Fitting an antibody to a bacterial DUF7352 domain

A protein surface that mixes aromatic rings, small hydrophobic side chains and charges of both signs poses a chemical problem: a binder must cover the oily parts while compensating the polar groups that it deprives of water. The target here, a bacterial DUF7352 domain-containing protein, presented such a site, built mostly from strands. All structures and binding effects described here were computed, and none was measured.

Target sequence: MKKTIWKYAVLIQDTQKIEMPKGAKLLTVQVQRGIAFIWAMVNPMNTEVERIIKMVGTGHDLSEQIMGDYIGTFQINNEWGGLVFHVFDGGEK

Starting antibody Fv: VH: EVQLVESGGGLVQPGGSLRLSCAASGFSISDYSMHWVRQAPGKGLEWVASIYVSLGSISYADSVKGRFTISADTSKNTAYLQMNSLRAEDTAVYYCARDDGLDGYPGSALEYWGQGTLVTVSS VL: DIQMTQSPSSLSASVGDRVTITCRASQSIGPFLAWYQQKPGKAPKLLIYSVFVLQSGVPSRFSGSRSGTDFTLTISSLQPEDFATYYCQQYPSSLLTFGQGTKVEIK

Backbone model:
Amino acid sequence: MKKTIWKYAVLIQDTQKIEMPKGAKLLTVQVQRGIAFIWAMVNPMNTEVERIIKMVGTGHDLSEQIMGDYIGTFQINNEWGGLVFHVFDGGEK
Amino acid sequence: EVQLVESGGGLVQPGGSLRLSCAASGFSISDYSMHWVRQAPGKGLEWVASIYVSLGSISYADSVKGRFTISADTSKNTAYLQMNSLRAEDTAVYYCARDDGLDGYPGSALEYWGQGTLVTVSS
Amino acid sequence: DIQMTQSPSSLSASVGDRVTITCRASQSIGPFLAWYQQKPGKAPKLLIYSVFVLQSGVPSRFSGSRSGTDFTLTISSLQPEDFATYYCQQYPSSLLTFGQGTKVEIK
């Protein structure tokens, strides 16, 4: 059984779909050179499926949302200060 | 400023040998993977070899395995490609390239390239 | 070994056209796909890595996308400086493989 760690670039947006091997375990999110990446433990031999990734800023109202499991928090700096995003595993589709 | 300068190309007979050098400046090769990519006249790009310098992890394309040796000398900040048993199909411009250095994994996108050095294998 | 098949091998287009180039992997490579631009007599230049991330200094008219093992480079409005040969490249393992290239020419 093959197992490895892959990284996936993510967009800064509320919801997105990323193709990943089925059953991927999302490990963490970090920033490299201003780009956010999610690291996932995957079996490269598994069929790829859409994985839903959700992001929210600090203080956003989540009362009506199902976010899924927390992956991590990252910060992007710009000329006006830092932007902070909290990233959640929305599950497989 | 990142620069890669290849040297050592030239005309060589089949069965001969050449050693290519890639002198790096503006960064330490010990933090990156270094790669050789070649392009035959009028043809596409063909990856040749890679070395992840700090761990000494090396990989080769099947077409050069057993004939070419990639190496690095961190004290000179230089990567090398020793090419033995050269064949006519090895005729190409040889580019040195550096990956982005973001992961410890040797297969990566090639962020910086040298201008290339021509190797001609002909009788 | 992983084979990368580019299509088309060449195309003719006019300034302002939307251009699409496709690269298909012979097996799953995840998101480890880069695109390069090469002009005659010059070294290749990295445009896009990780499927859709633009390299610094690359204009926003370039974009990348993926569906399974099919990868697409799109130039939304072709400019005179975009006439070049484009290569895809996979990199999820210790072996790197380039596509055969796509030459974009003036119509």

Residues are numbered sequentially along each chain, not by an antibody convention. In the starting model, heavy-chain D103 and E111 of CDR-H3 formed salt bridges with target K7 and R33, respectively. Light-chain P31 and F32 lay against target Y8 and W6, while light-chain F52 covered target A9, V10 and L11, and light-chain V53 met target I35. From the framework, light-chain R66 paired with target E19 and E48.

Following heavy-chain D100L, the complex was predicted to be about as stable as with the starting design, which remained the incumbent, or best design so far. This CDR-H3 aspartate had only grazed target R33, whereas the leucine hydrogen-bonded to it through the backbone. Such a bond does not require a leucine side chain, and it brought no evident benefit.

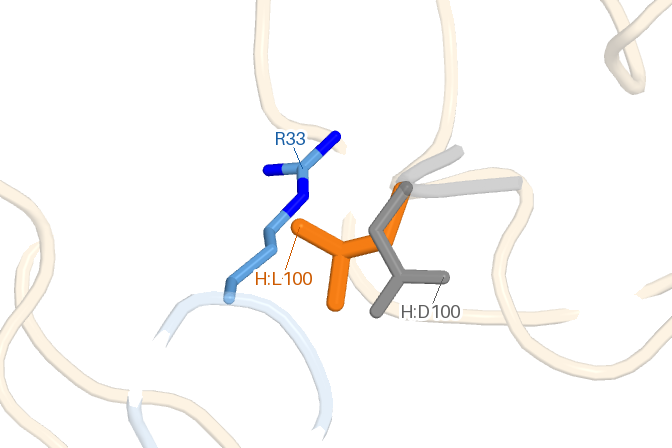
Heavy-chain D100L is shown beside target R33, with the old side chain gray, the new one orange and the target blue. Throughout, dashed lines are the polar contacts of just the one model drawn; a bond that most other predictions lack is treated as absent in the text.

According to the prediction, heavy-chain L102Q made the binder no better or worse at holding the target. Glutamine kept this CDR-H3 position against target Q32 and added a hydrogen bond to it, but light-chain R66 lost its bond to the backbone of target E19. The changes may have cancelled, and the incumbent stayed.

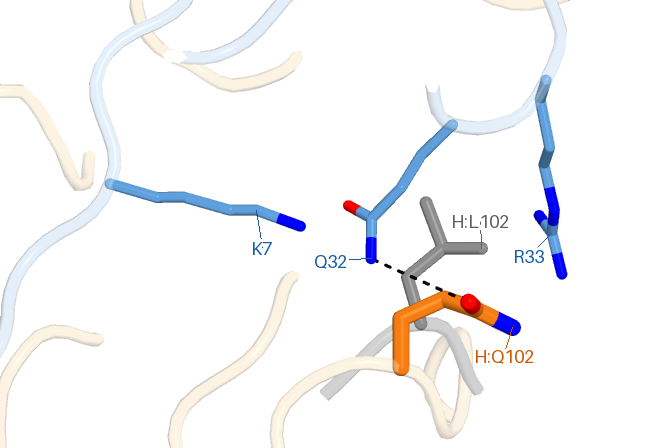
Heavy-chain L102Q is shown with target K7, Q32 and R33.

In terms of predicted binding, heavy-chain L102T/D103T/E111S with light-chain S50D was a large step backward from the incumbent. The variant could not be placed reliably on the target, so its contacts were unknown. Removing the acidic partners of target K7 and R33 was a plausible cause, but could not be separated from shortening the side chain against target Q32 or adding a charge near target A9 and F37.

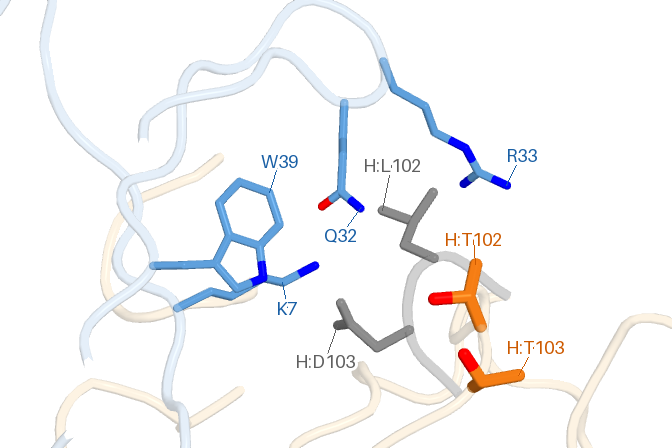
Heavy-chain D103T and L102T are overlaid on the earlier pose, with target K7, Q32, R33 and W39.

Light-chain F52Y, in CDR-L2, impaired predicted binding and was dropped. Phenylalanine had covered target A9, V10 and L11, while tyrosine reached only A9. The added hydroxyl probably suited this nonpolar patch poorly and shifted the ring.

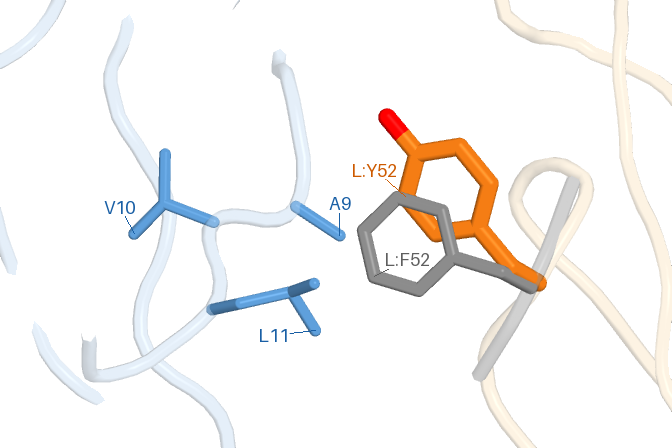
Light-chain F52Y is shown with target A9, V10 and L11.

Following light-chain F32Y, in CDR-L1, the modelled complex was more stable. The ring still rested on target W6, the tyrosine gained a hydrogen bond to the backbone of target K7, and light-chain P31 now touched W6 as well. Unlike at light-chain position 52, the hydroxyl apparently found a partner without sacrificing packing. This variant became the incumbent.

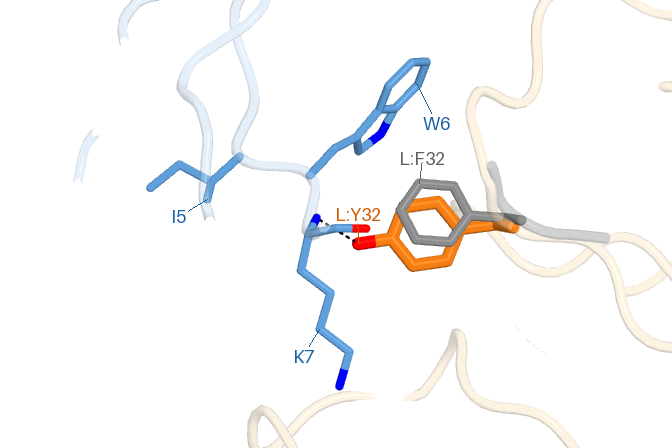
Light-chain F32Y is shown with target I5, W6 and K7.

According to the prediction, light-chain P31F made the binder far worse at holding the target. Proline had contacted target W6 and Y8, whereas phenylalanine contacted Y8 and A9. New contacts elsewhere, including light-chain S28 against target W6 and P44, did not compensate. The contacts alone hardly explained so large a loss, but proline restricts the backbone and may have held CDR-L1 in a useful shape. It was retained.

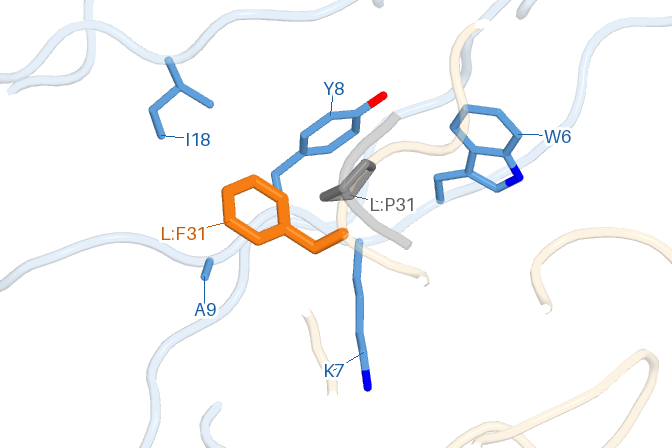
Light-chain P31F is shown with target W6, Y8 and A9.

For computed binding, heavy-chain R98V/D100S/D103S with light-chain G30N was a major setback, and no dependable pose emerged. In the incumbent, heavy-chain R98 sat near the like charge of target R33, heavy-chain D100 bonded to R33 through its backbone, and light-chain G30 skimmed target W6 and E48. Any relief of repulsion may have been outweighed by losing the salt bridge from heavy-chain D103 to target K7, although no replacement was isolated.

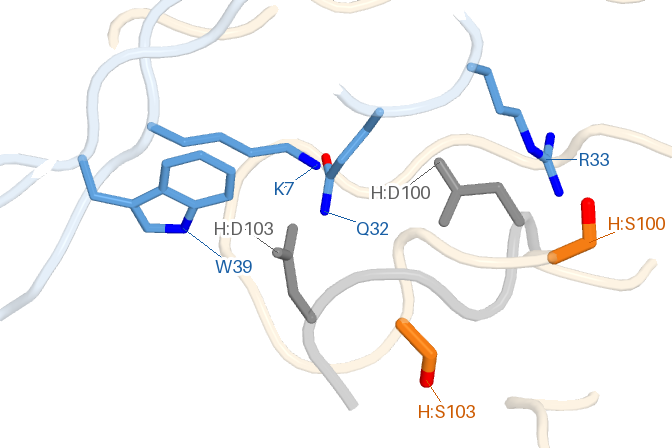
Heavy-chain D103S and D100S are overlaid on the earlier pose, with target K7, Q32, R33 and W39.

The binder was next changed by light-chain P92L, in CDR-L3, and predicted binding was enhanced. Proline had scarcely reached target W6, but leucine packed against it, and light-chain F52 picked up contact with target V10. The longer hydrophobic side chain probably buried more of the tryptophan ring. The new incumbent carried light-chain F32Y/P92L.

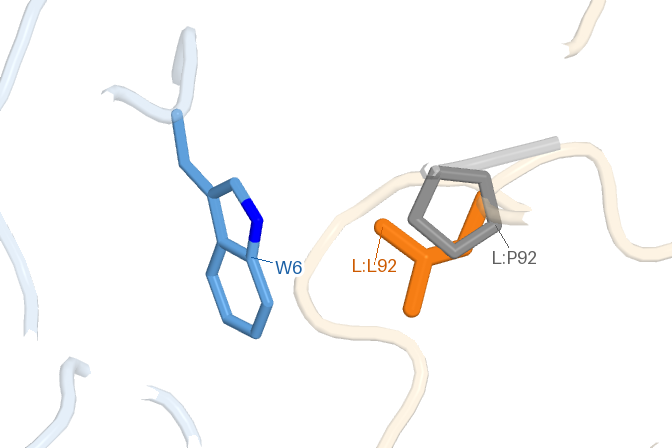
Light-chain P92L is shown with target W6.

Following heavy-chain Y105F with light-chain P31L/F52M/V53L, the complex was predicted to be far less stable. Heavy-chain position 105 lost its hydrogen bond to target W6, light-chain L31 kept target Y8 but not W6, and light-chain M52 kept target A9 but not V10 or L11. Light-chain L53 extended from target I35 onto A9 and F37, yet this did not rescue the combination. Any of the replacements could have contributed, and none was kept.

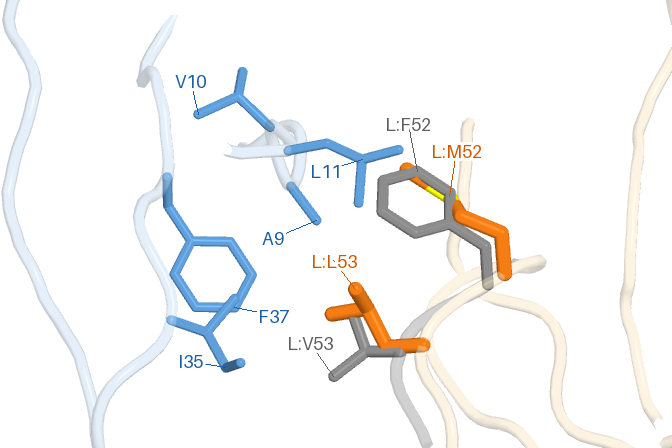
Light-chain V53L and F52M are shown with target A9, V10, L11, I35 and F37.

According to the prediction, heavy-chain L55G/D100M/G107P/S108D made the binder better at holding the target. Methionine preserved the backbone hydrogen bond to target R33 and also packed against that residue, whose hydrocarbon stem can accept a nonpolar neighbour. The other replaced positions had no persistent target contact before or after, though they might have altered loop shape. Heavy-chain D103 gained a hydrogen bond to target Q32, while light-chain S28, P31 and F52 let go of target E48, W6 and V10, respectively. The credit belonged to the whole set, which was carried into the new incumbent.

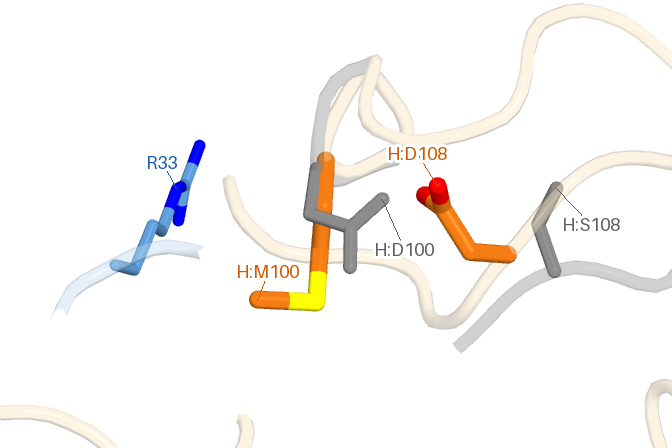
Heavy-chain D100M and S108D are shown with target R33.

In terms of expected binding, heavy-chain D103E with light-chain G30Q/P31T/L92I fell far behind the incumbent. The glutamate kept the bonds to target K7 and Q32, and the isoleucine stayed on target W6. The glutamine added contacts with target W6, Y8, P21 and E48, and the threonine bonded to the backbone of target K7. These richer contacts did not explain the result. A cost in loop conformation from replacing adjacent glycine and proline residues was one possibility.

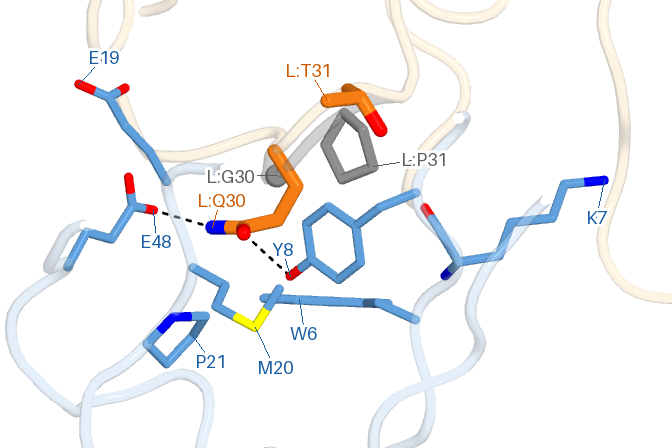
Light-chain G30Q and P31T are shown with target W6, K7, Y8, P21 and E48.

Heavy-chain R98E/L102Q/D103Q with light-chain G30I severely impaired predicted binding, leaving no trustworthy pose. A glutamate near target R33 might seem attractive, but neutral glutamine at heavy-chain position 103 could not form a salt bridge with target K7, and isoleucine added bulk near target W6. Because heavy-chain L102Q alone had been tolerated earlier, the other replacements were likelier suspects.

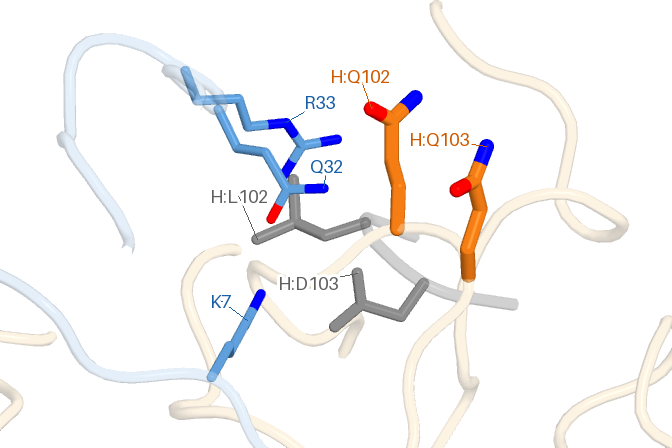
Heavy-chain L102Q and D103Q are overlaid on the earlier pose, with target K7, Q32 and R33.

Following heavy-chain G104P, the modelled complex was about equally stable, and the incumbent stood. Neither residue at this CDR-H3 position held a lasting target contact. Heavy-chain D103 lost its hydrogen bond to target Q32, suggesting that this bond mattered little.

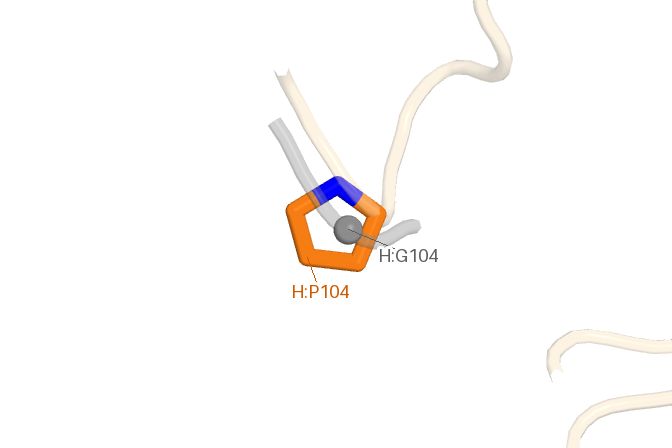
Heavy-chain G104P is shown, with no target residue near enough to draw.

According to the prediction, heavy-chain I58T left the binder's hold on the target about the same, and it was not adopted. This CDR-H2 position engaged the target with neither side chain, which probably explained its indifference to polarity.

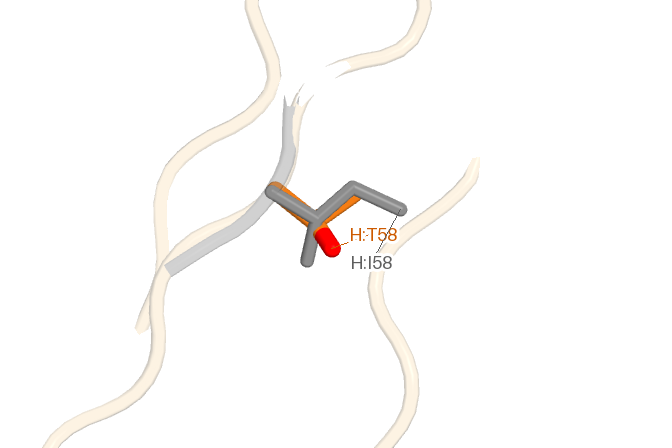
Heavy-chain I58T is shown, with no target residue in drawing range.

For predicted binding, heavy-chain I29V was neither a gain nor a loss, so the incumbent remained. The replacement trimmed a carbon from a CDR-H1 side chain that made no consistent target contact in either form.

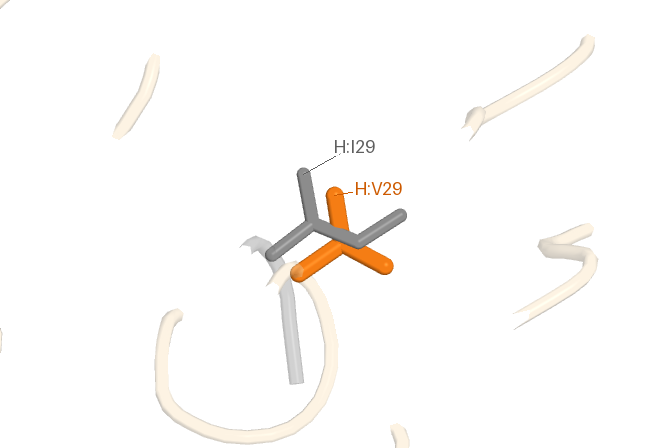
Heavy-chain I29V is shown, with no target residue close enough to include.

The best design overall combined heavy-chain L55G/D100M/G107P/S108D with light-chain F32Y/P92L. It was predicted to bind far better than the start, with a confidently modelled interface.

Final sequence: VH: EVQLVESGGGLVQPGGSLRLSCAASGFSISDYSMHWVRQAPGKGLEWVASIYVSGGSISYADSVKGRFTISADTSKNTAYLQMNSLRAEDTAVYYCARDMGLDGYPPDALEYWGQGTLVTVSS VL: DIQMTQSPSSLSASVGDRVTITCRASQSIGPYLAWYQQKPGKAPKLLIYSVFVLQSGVPSRFSGSRSGTDFTLTISSLQPEDFATYYCQQYLSSLLTFGQGTKVEIK

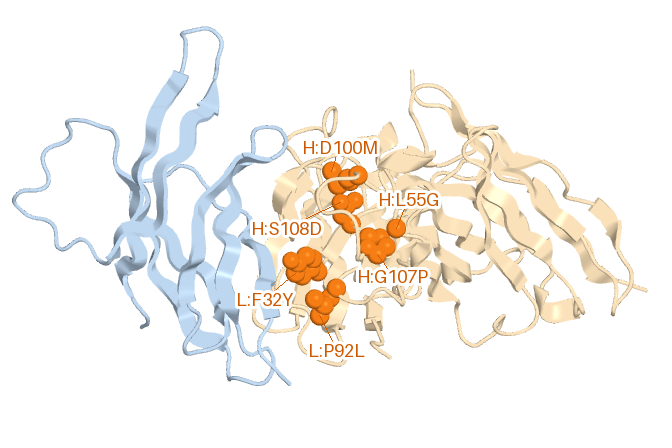
The whole final complex is shown with the target pale blue, the binder pale orange and side chains that differ from the start as orange spheres.

On the light-chain side, the predictions favored surrounding target W6 with a leucine at position 92 and a tyrosine at position 32, the latter also bonding to the backbone of target K7. They favored light-chain P31 against target Y8 and the nonpolar ring of light-chain F52 on target A9 and L11. Light-chain V53 on target I35, and light-chain R66 and G68 at target E19 and E48, completed that side without being tested individually.

On the heavy-chain side, the favored arrangement placed acidic D103 and E111 opposite target K7 and R33, with hydrophobic M100 on target R33 and leucine, or about equally glutamine, at position 102 against target Q32. Every variant that replaced heavy-chain D103 or light-chain G30 fared far worse, although always alongside other replacements. The predictions argued most directly against a bulky ring in place of light-chain P31 and a hydroxyl on light-chain F52, and they showed that additional contacts alone did not ensure a better design.